User: The target is a DUF3006 domain-containing protein from Paenibacillus, possibly a single domain of it: MKSKQAAQEQENYVMLEKNYVLRLKRLPDGVEGDVIMLDAKKPGQATHLFDAPKQSSVDELSAWARQALEAFREG

The starting binder is a nanobody: QLQLVESGGGLVQAGGSLRLSCTASGSTLEMGWFRQGPGKEREFVAYIFVPNGQTYYADSVKGRFTISRDNAKNTLYLQMNSLKSEDTAVYYCAALPASGSEGSYVWGKGTRVTVSS

Predicted structure:
């Protein structure tokens, strides 16, 4: 049960780095998502940063999101 | 749609203990407890970041309250010890769904805790 639930939860999101999560929304022909910033000391105040546009795979979406996150923080 | 159901509130004497429970209908990325006392704004109490189990506490409850989670049951617990009158509040469970398809933070209806002196 615990192992199965953890695997299912990872199917729904990717940890981009500490406090930054890409949540996945799977589609018939790809995957899209959103990137949120978490502050564990301020629960309920998670911040939507930006949407992640549809890509053909989770790996591609994750790569896009990591690059977008770096640009977002530097710009 | 993620749903949260709290239980375990009640009347307790100062110095006593209560254990709150919150069951989620689905997988969560974060779960935690907030409270709102009479005439006060809702405030953070304790939180778990589900992927790694890391816990966080408000300074006012550190050493007295313990948050924990039964991952198999999607159930969050708050063990409240050494209760004080200022702990009197409605305690709300809150969670962030793990799936982007399930939207934003969800809040429970709350469970009332009254600490009498």
């Amino acid at each position: 049960m615990k192992s199965k639930q953890a695997a299912q939860e990872q199917e729904n999101y990717v940890m981009l780095e500490k406090n930054y999560v890409l949540r996945l929304k799977r589609l018939p022909d790809g995957v899209e998502g959103d990137v949120i910033m978490l502050d564990a000391k301020k629960p309920g105040q998670a911040t939507h940063l930006f949407d992640a546009p549809k890509q053909s795979s989770v790996d591609e979406l994750s790569a896009w999101a990591r690059q977008a996150l770096e640009a977002f923080r530097e710009g | 749609q993620l749903q949260l159901v709290e239980s375990g509130g009640g009347l307790v004497q100062a110095g006593g203990s209560l254990r709150l429970s919150c069951t989620a209908s689905g997988s969560t990325l974060e779960m935690g407890w907030f409270r709102q006392g009479p005439g006060k704004e809702r405030e953070f109490v304790a939180y778990i970041f589900v992927p790694n189990g890391q816990t966080y506490y408000a300074d006012s409850v550190k050493g007295r309250f313990t948050i924990s989670r039964d991952n198999a049951k999607n159930t969050l617990y708050l063990q409240m010890n050494s209760l004080k009158s200022e702990d009197t509040a409605v305690y709300y469970c809150a969670a962030l769904p793990a799936s982007g398809s399930e939207g934003s933070y969800v809040w429970g209806k709350g469970t009332r805790v009254t600490v009498s002196s």

What is the site like?

Model: It spans target strands carrying the greasy Tyr13, Met15, Val21, Ile36 and Leu38 and the charged Arg23, Asp34 and Asp51. It also includes a helical stretch from Gln5 to Asn12, and a loop from Pro43 to Gln45 leading into Ala46 and His48. Numbering is sequential along each chain, without an antibody scheme. Every structure and outcome here is a model's prediction, not a laboratory measurement.

User: Is changing the binder's glutamate 30 to phenylalanine and proline 51 to isoleucine harmful or helpful?

Model: The starting design has no reliable placement, so the old contacts are unknown. Harmful, apparently: the mutant ranks below the parent, meaning the best design so far. Its placement is also uncertain, leaving no contacts to explain why.

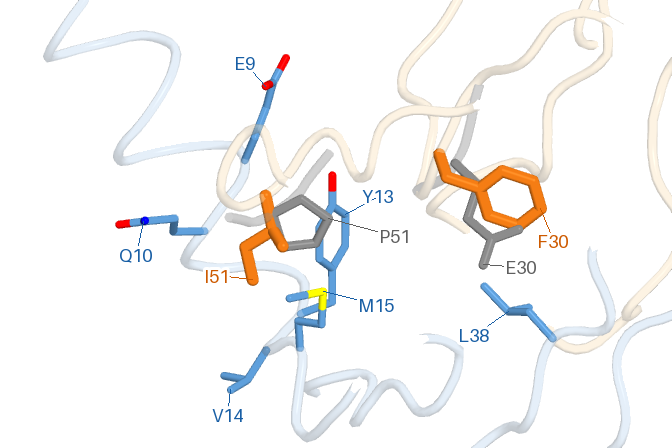
Glutamate 30 to phenylalanine and proline 51 to isoleucine, with the old binder laid onto the new pose, old side chains gray, new ones orange, and target residues including Tyr13, Met15 and Leu38 blue. In every panel, a dashed line is a polar contact in that particular model; some don't hold up in repeat predictions, and the text doesn't count them.

User: Is complex formation favoured or disfavoured by glutamate 30 to phenylalanine with proline 51 to valine?

Model: Again the old contacts are unknown. Neither; predicted formation is about the same, and the pose stays unresolved. Beside Phe30, the smaller valine seems better tolerated than isoleucine.

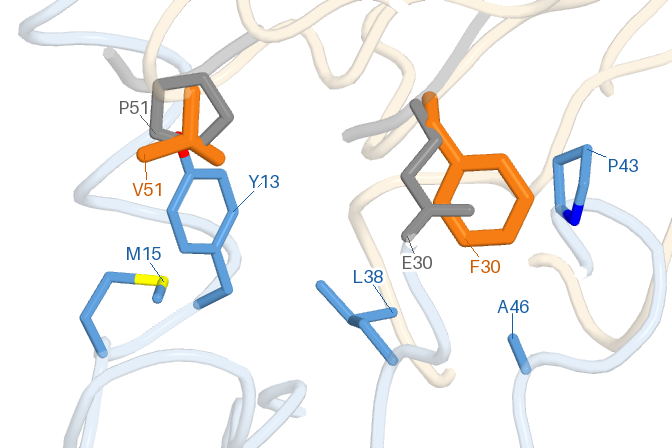
Glutamate 30 to phenylalanine and proline 51 to valine, with target Tyr13, Met15 and Leu38.

User: Are glutamine 54 to aspartate and leucine 96 to tyrosine expected to increase affinity?

Model: Neither old residue has assignable contacts. Yes, an increase is expected, and this mutant becomes the parent. It takes a definite pose, with Tyr96 against target Arg23, Ile36 and Ala46, while Asp54 makes no lasting contact. A ring covering those side chains could explain the gain, though the substitutions are not separated.

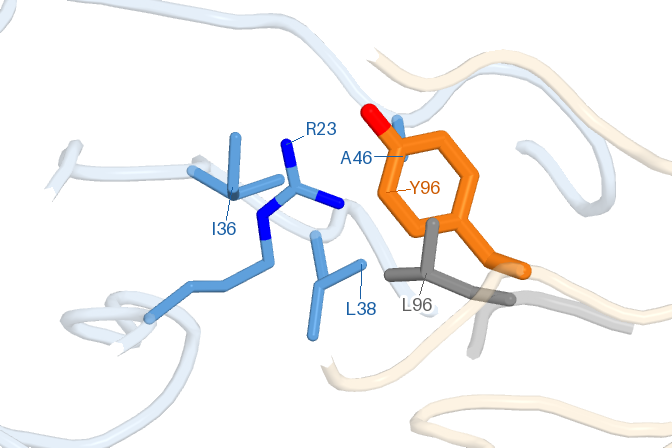
Leucine 96 to tyrosine, with target Arg23, Ile36, Leu38 and Ala46.

User: Do tyrosine 96 to lysine and tyrosine 105 to arginine help or harm?

Model: Tyr96 has the contacts just described, and Tyr105 lies along target Gly44, Gln45 and Ala46, hydrogen bonding to their backbone. The pair is apparently very harmful, and the model can no longer place the binder reliably. Replacing two rings with flexible, charged chains probably sacrifices packing.

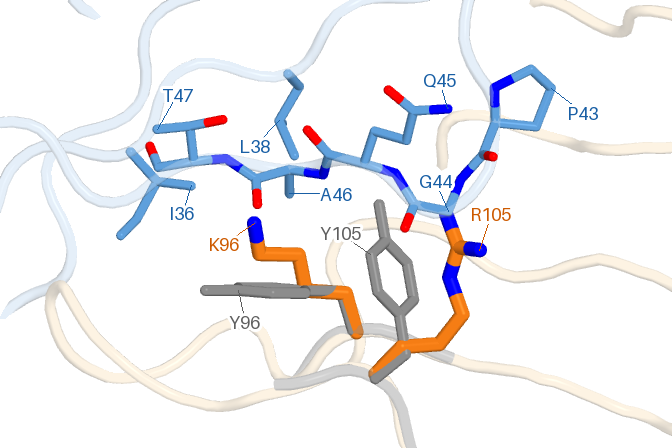
Tyrosine 96 to lysine and tyrosine 105 to arginine, laid onto the parent's pose, with target Ile36, Leu38 and Pro43 to Thr47.

User: Do leucine 29 to glycine and tyrosine 56 to glycine favour or disfavour the complex?

Model: Leu29, in the first binding loop, nestles among target Tyr13, Val21, Arg23 and Leu38, and Tyr56 touches target Ala40. The complex is predicted to be strongly disfavoured, with no dependable pose. Glycine has no side chain to bury and loosens the backbone, and either effect could matter.

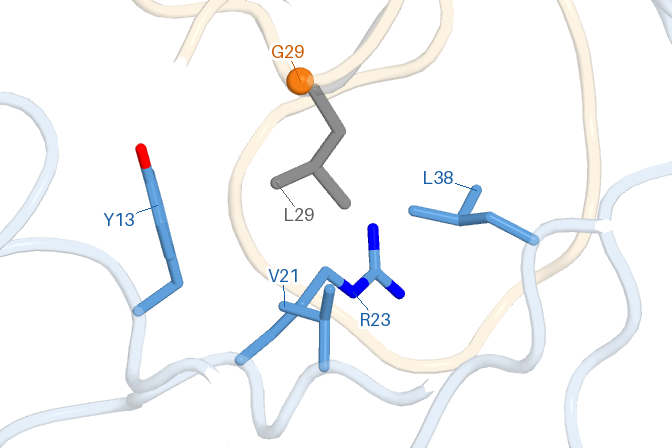
Leucine 29 to glycine, laid onto the parent's pose, with target Tyr13, Val21, Arg23 and Leu38.

User: Should threonine 28 to glutamate and alanine 98 to glutamine raise affinity?

Model: Thr28 has no consistent partner, while Ala98 rests on target Tyr13. No; a decrease is expected, and the pose becomes uncertain. Perhaps the space beside that ring suits a small side chain, but the new charge could also be responsible.

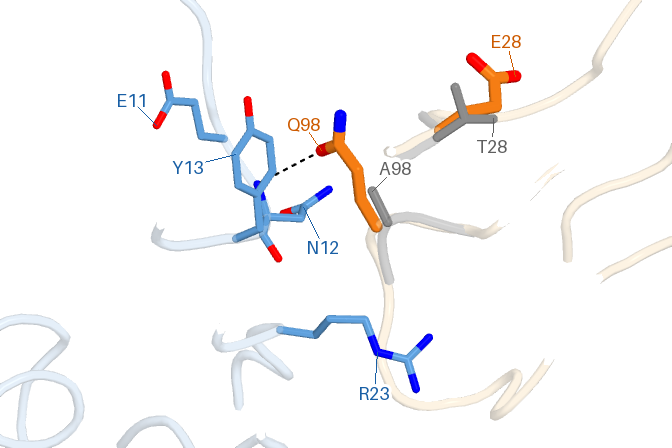
Threonine 28 to glutamate and alanine 98 to glutamine, with target Asn12, Tyr13 and Arg23.

User: Is glutamate 30 to phenylalanine with serine 99 to arginine harmful or helpful?

Model: Glu30 leans on target Leu38, and Ser99 on target Asn12. Harmful, according to the prediction. Phe30 meets target Gly44 and Ala46, Arg99 adds a hydrogen bond to target Asn12, and binder Ser101 reaches target Lys25. These plausible contacts do not explain the decline.

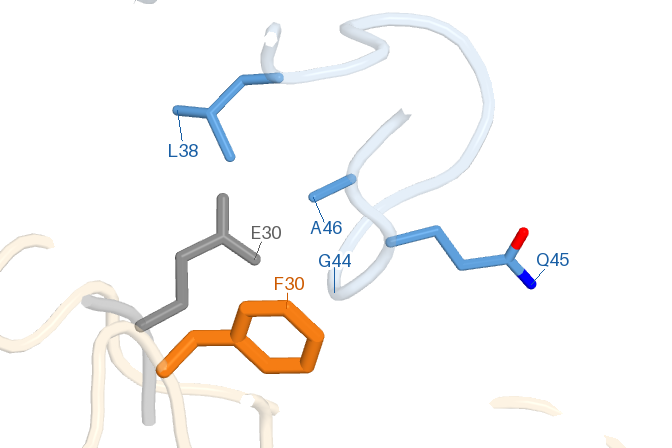
Glutamate 30 to phenylalanine, with target Leu38, Gly44, Gln45 and Ala46.

User: Is formation favoured or disfavoured by proline 97 to glutamate and alanine 98 to leucine?

Model: Both sit in the third binding loop, where the Pro97 backbone hydrogen bonds to target Arg23 and Ala98 touches target Tyr13. Strongly disfavoured in the model, which finds no settled pose. Proline may hold the loop in shape, and leucine, like glutamine, may be too large at 98.

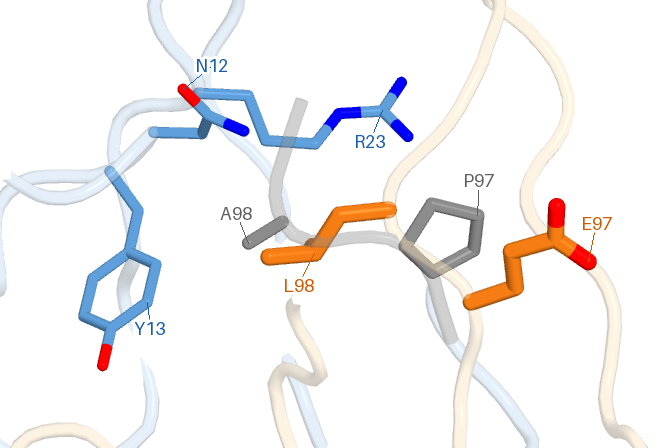
Proline 97 to glutamate and alanine 98 to leucine, with target Asn12, Tyr13 and Arg23.

User: Is higher affinity expected from glutamate 30 to phenylalanine and tyrosine 105 to leucine?

Model: Glu30 contacts target Leu38, and Tyr105 bonds to the target backbone from Gly44 to Ala46. No; a large decrease is expected, with no trustworthy placement. Leucine's side chain cannot hydrogen bond, which may hurt here, although Phe30 may share the blame.

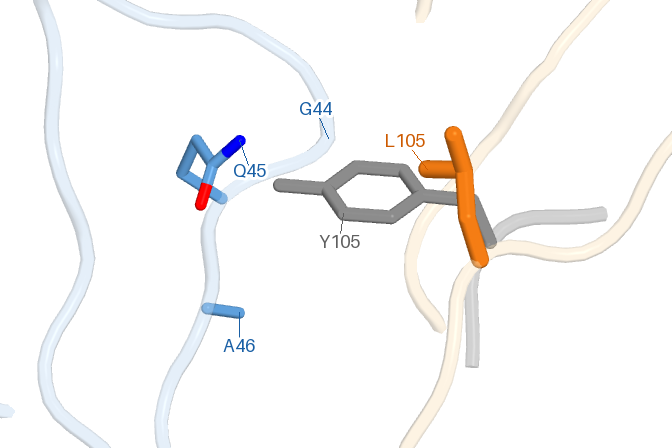
Tyrosine 105 to leucine, with target Gly44, Gln45 and Ala46.

User: Are glycine 103 to asparagine and tyrosine 105 to lysine harmful or helpful?

Model: Gly103 only grazes target Arg23, while Tyr105 covers target Gly44 to Ala46. Helpful, apparently, and both enter the parent. Asn103 hydrogen bonds to target Arg23 and rests against His48, and Lys105 keeps a bond to the target's Gly44 backbone. Binder Glu30 shifts from target Leu38 to Gly44 and Ala46, bonding to the latter's backbone, while binder Phe49 leaves target Met15. The new contacts may outweigh the lost ring.

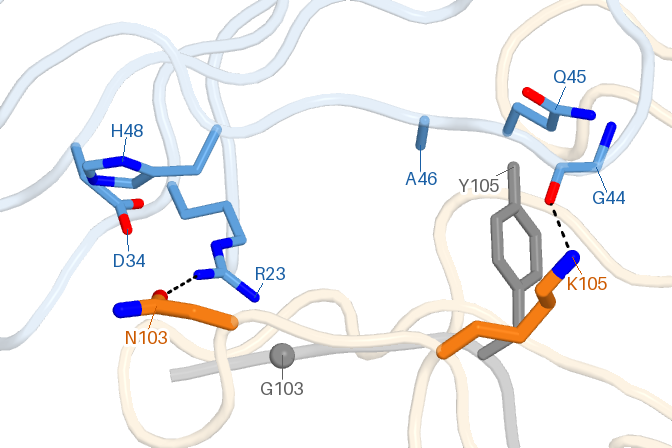
Glycine 103 to asparagine and tyrosine 105 to lysine, with target Arg23, Gly44 and His48.

User: Is the complex favoured or disfavoured by leucine 29 to glycine and glycine 100 to leucine?

Model: Leu29 now sits against target Tyr13, Val21, Arg23 and Ile36, and Gly100 brushes target Arg23 and Asp34. It is predicted to be heavily disfavoured, with no clear pose. Both mutants lacking Leu29 fare badly, suggesting a hydrophobic anchor, though each carries a second substitution.

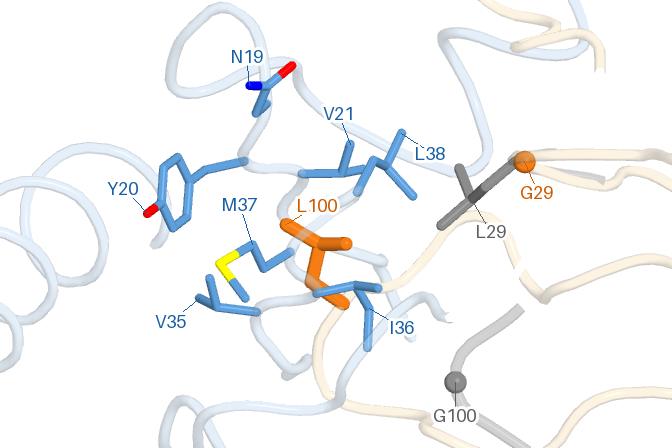
Leucine 29 to glycine and glycine 100 to leucine, laid onto the parent's pose, with target Val21, Ile36 and Leu38.

User: Would glutamate 30 to phenylalanine and asparagine 103 to serine increase affinity?

Model: Glu30 touches target Gly44 and bonds to the Ala46 backbone, while Asn103 engages target Arg23 and His48. No; a large decrease is expected, and the placement is unreliable. Phenylalanine lacks glutamate's hydrogen bond acceptors, and serine may be too short to replace asparagine.

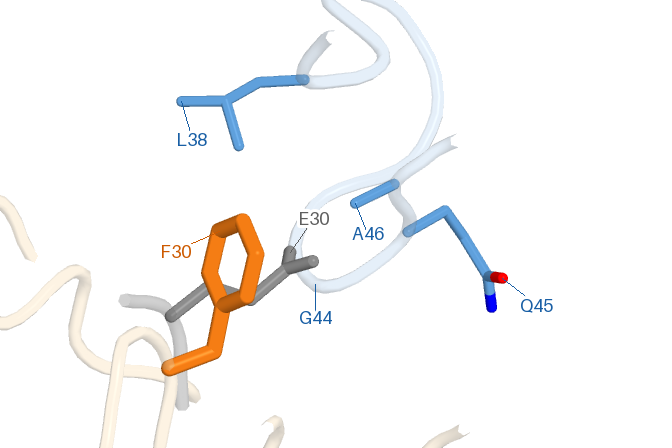
Glutamate 30 to phenylalanine, with target Leu38 and Gly44 to Ala46.

User: Does asparagine 103 to serine help or harm alongside glutamate 102 to glycine?

Model: Both old residues hydrogen bond to target Arg23, Glu102 through its backbone. The pair apparently harms. Gly102 only skims target Arg23 and Asp34, while Ser103 bonds to Arg23 through its own backbone but loses target His48. Binder Glu30 and Phe49 also lose packing against target Ala46 and Ala40, respectively. Smaller residues probably leave the loop fitting less snugly.

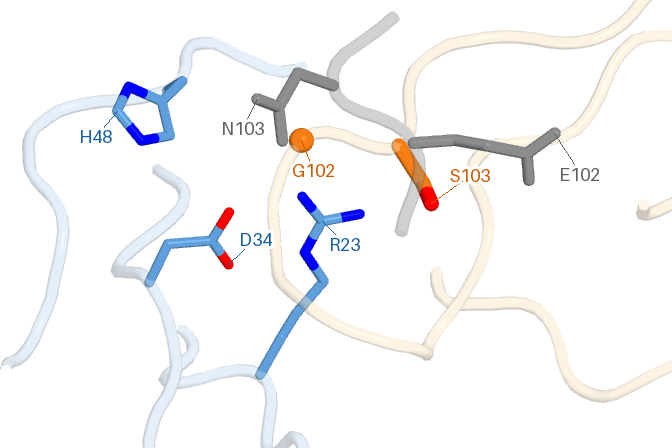
Glutamate 102 to glycine and asparagine 103 to serine, with target Arg23, Asp34 and His48.

User: Do glutamate 30 to phenylalanine and glycine 100 to serine favour or disfavour formation?

Model: Glu30 holds its contacts with target Gly44 and Ala46, and Gly100 lightly meets target Arg23 and Asp34. Formation is strongly disfavoured in the prediction, which yields no firm pose. Losing glutamate's hydrogen bond may matter, or the loop may need glycine's flexibility at 100.

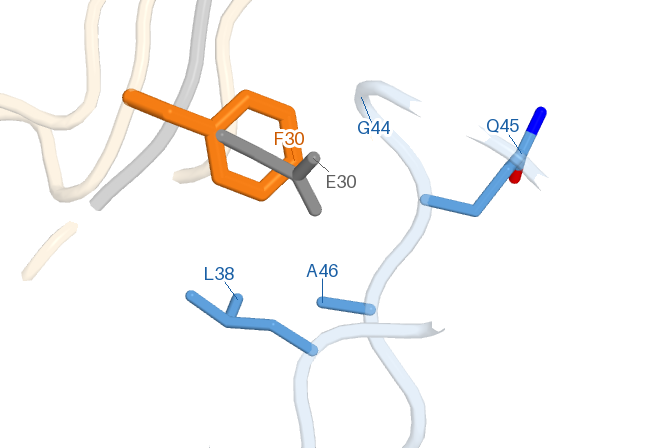
Glutamate 30 to phenylalanine, shown with target Leu38, Gly44, Gln45 and Ala46.

User: Are tyrosine 47 to tryptophan and tyrosine 96 to leucine expected to raise affinity?

Model: Framework residue Tyr47 lies on target Pro43 and Gly44, bonding to the Gly44 backbone, and Tyr96 touches target Ile36 and Ala46. Yes, an increase is expected, making this the parent. Trp47 covers the same residues without the bond, and Leu96 meets target Gly44. Binder Asn103 gains backbone bonds to target Gln45 and Ala46, and binder Ser27 reaches target Asn12. Meanwhile, binder Leu29 leaves target Ile36, and Glu30 loses its target Gly44 contact and Ala46 bond.

Position 96 has now gone both ways in improved mutants, so its preference may depend on its neighbours, or the accompanying substitutions may drive the gains.

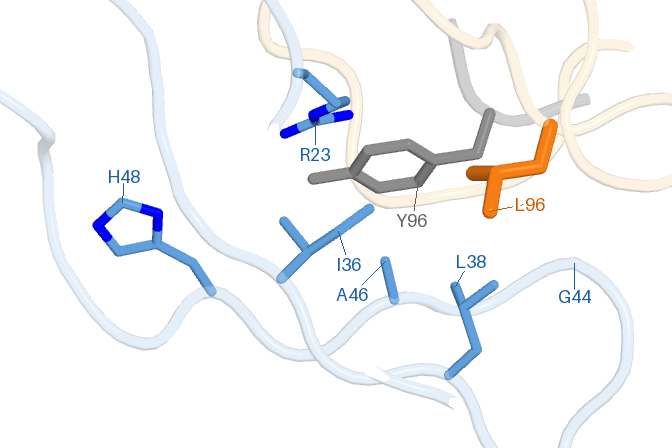
Tyrosine 96 to leucine, with target Ile36, Gly44 and Ala46.

User: Is asparagine 103 to glycine with lysine 105 to arginine harmful or helpful?

Model: Asn103 bonds to target Arg23, Gln45 and Ala46, and Lys105 to the target backbone at Pro43 and Gly44. Very harmful, apparently. Gly103 retains only a glancing contact with target Arg23. Arg105 keeps the target Pro43 bond and still touches Gly44, but loses the backbone pairing there. Binder Leu96 and Ser104 lose target Gly44 and Gln45, respectively. Glycine may leave this stretch too flexible to pair with the target, though arginine could contribute.

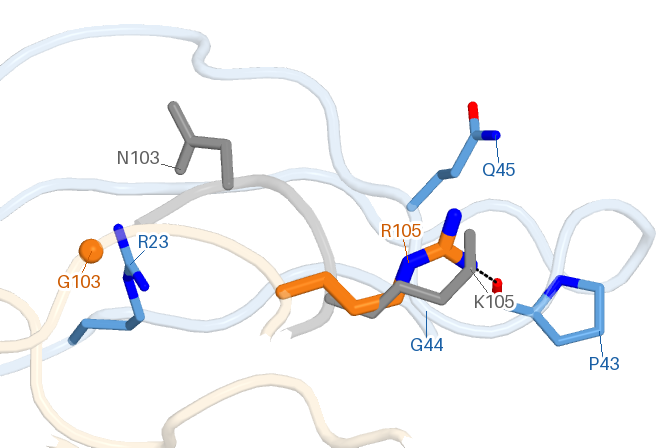
Asparagine 103 to glycine and lysine 105 to arginine, the old binder laid onto the new pose, with target Arg23 and Pro43 to Gln45.

User: Is complex formation favoured or disfavoured by serine 101 to arginine and asparagine 103 to valine?

Model: Ser101 scarcely reaches target Arg23, while Asn103 bonds to it by side chain and to target Gln45 and Ala46 by backbone. Favoured, the model predicts, and both are kept. Arg101 forms salt bridges with target Asp34 and Asp51, and its backbone bonds to Arg23. Val103 preserves the backbone bonds and sits against target Ala46 and His48. Charge pairing and valine's liking for extended backbones could both contribute.

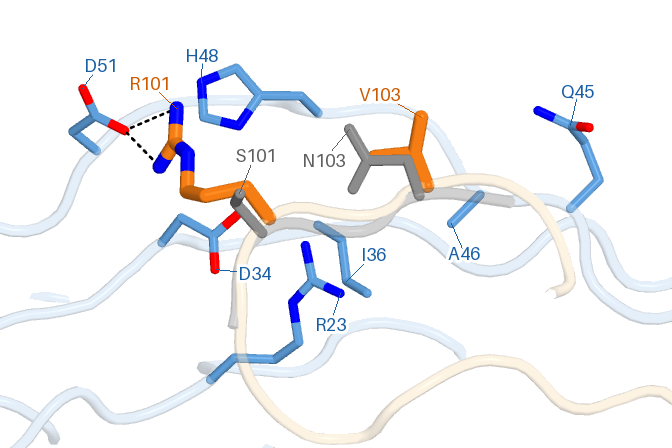
Serine 101 to arginine and asparagine 103 to valine, with target Arg23, Asp34, Ala46, His48 and Asp51.

User: Which design is best overall?

Model: That last mutant, which ranks far above the start and has a confidently predicted interface. It carries Trp47, Asp54, Arg101, Val103 and Lys105, with position 96 back at leucine: QLQLVESGGGLVQAGGSLRLSCTASGSTLEMGWFRQGPGKEREFVAWIFVPNGDTYYADSVKGRFTISRDNAKNTLYLQMNSLKSEDTAVYYCAALPASGREVSKVWGKGTRVTVSS

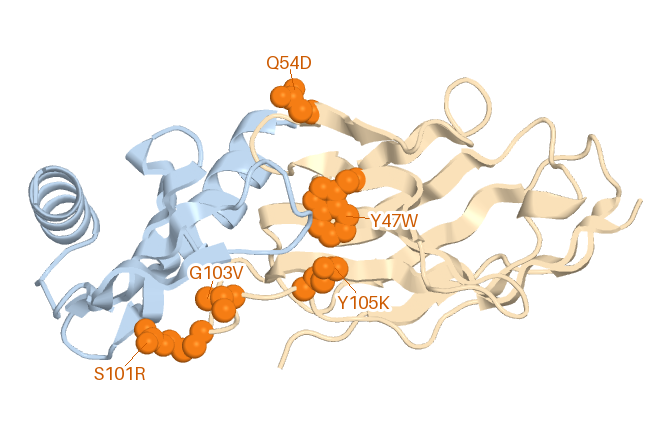
The whole final complex, target pale blue and binder pale orange, with side chains that differ from the start as orange spheres.

User: What does this target want from a binder?

Model: The predictions favour a third loop that pairs its backbone with the target's, Val103 with target Ala46 and Lys105 with target Gly44. Binder positions 97, 101 and 102 offer backbone bonds to target Arg23, and a long, positive side chain at 101 reaches target Asp34 and Asp51. Hydrophobic residues flank this: binder Leu29, Phe49, Pro51 and Ala98 cover the target patch of Tyr13, Met15, Val21 and Leu38, while binder Phe44, Trp47 and Leu96 meet target Pro43 and Gly44.

They lean towards keeping binder Glu30, Pro97 and Gly100, and against glycine at 29, bulk at 98, lysine at 96, glycine or serine at 103, and arginine or leucine at 105. Phe30 appears in no improved mutant. Because the substitutions come in pairs, these preferences for single positions remain inferences.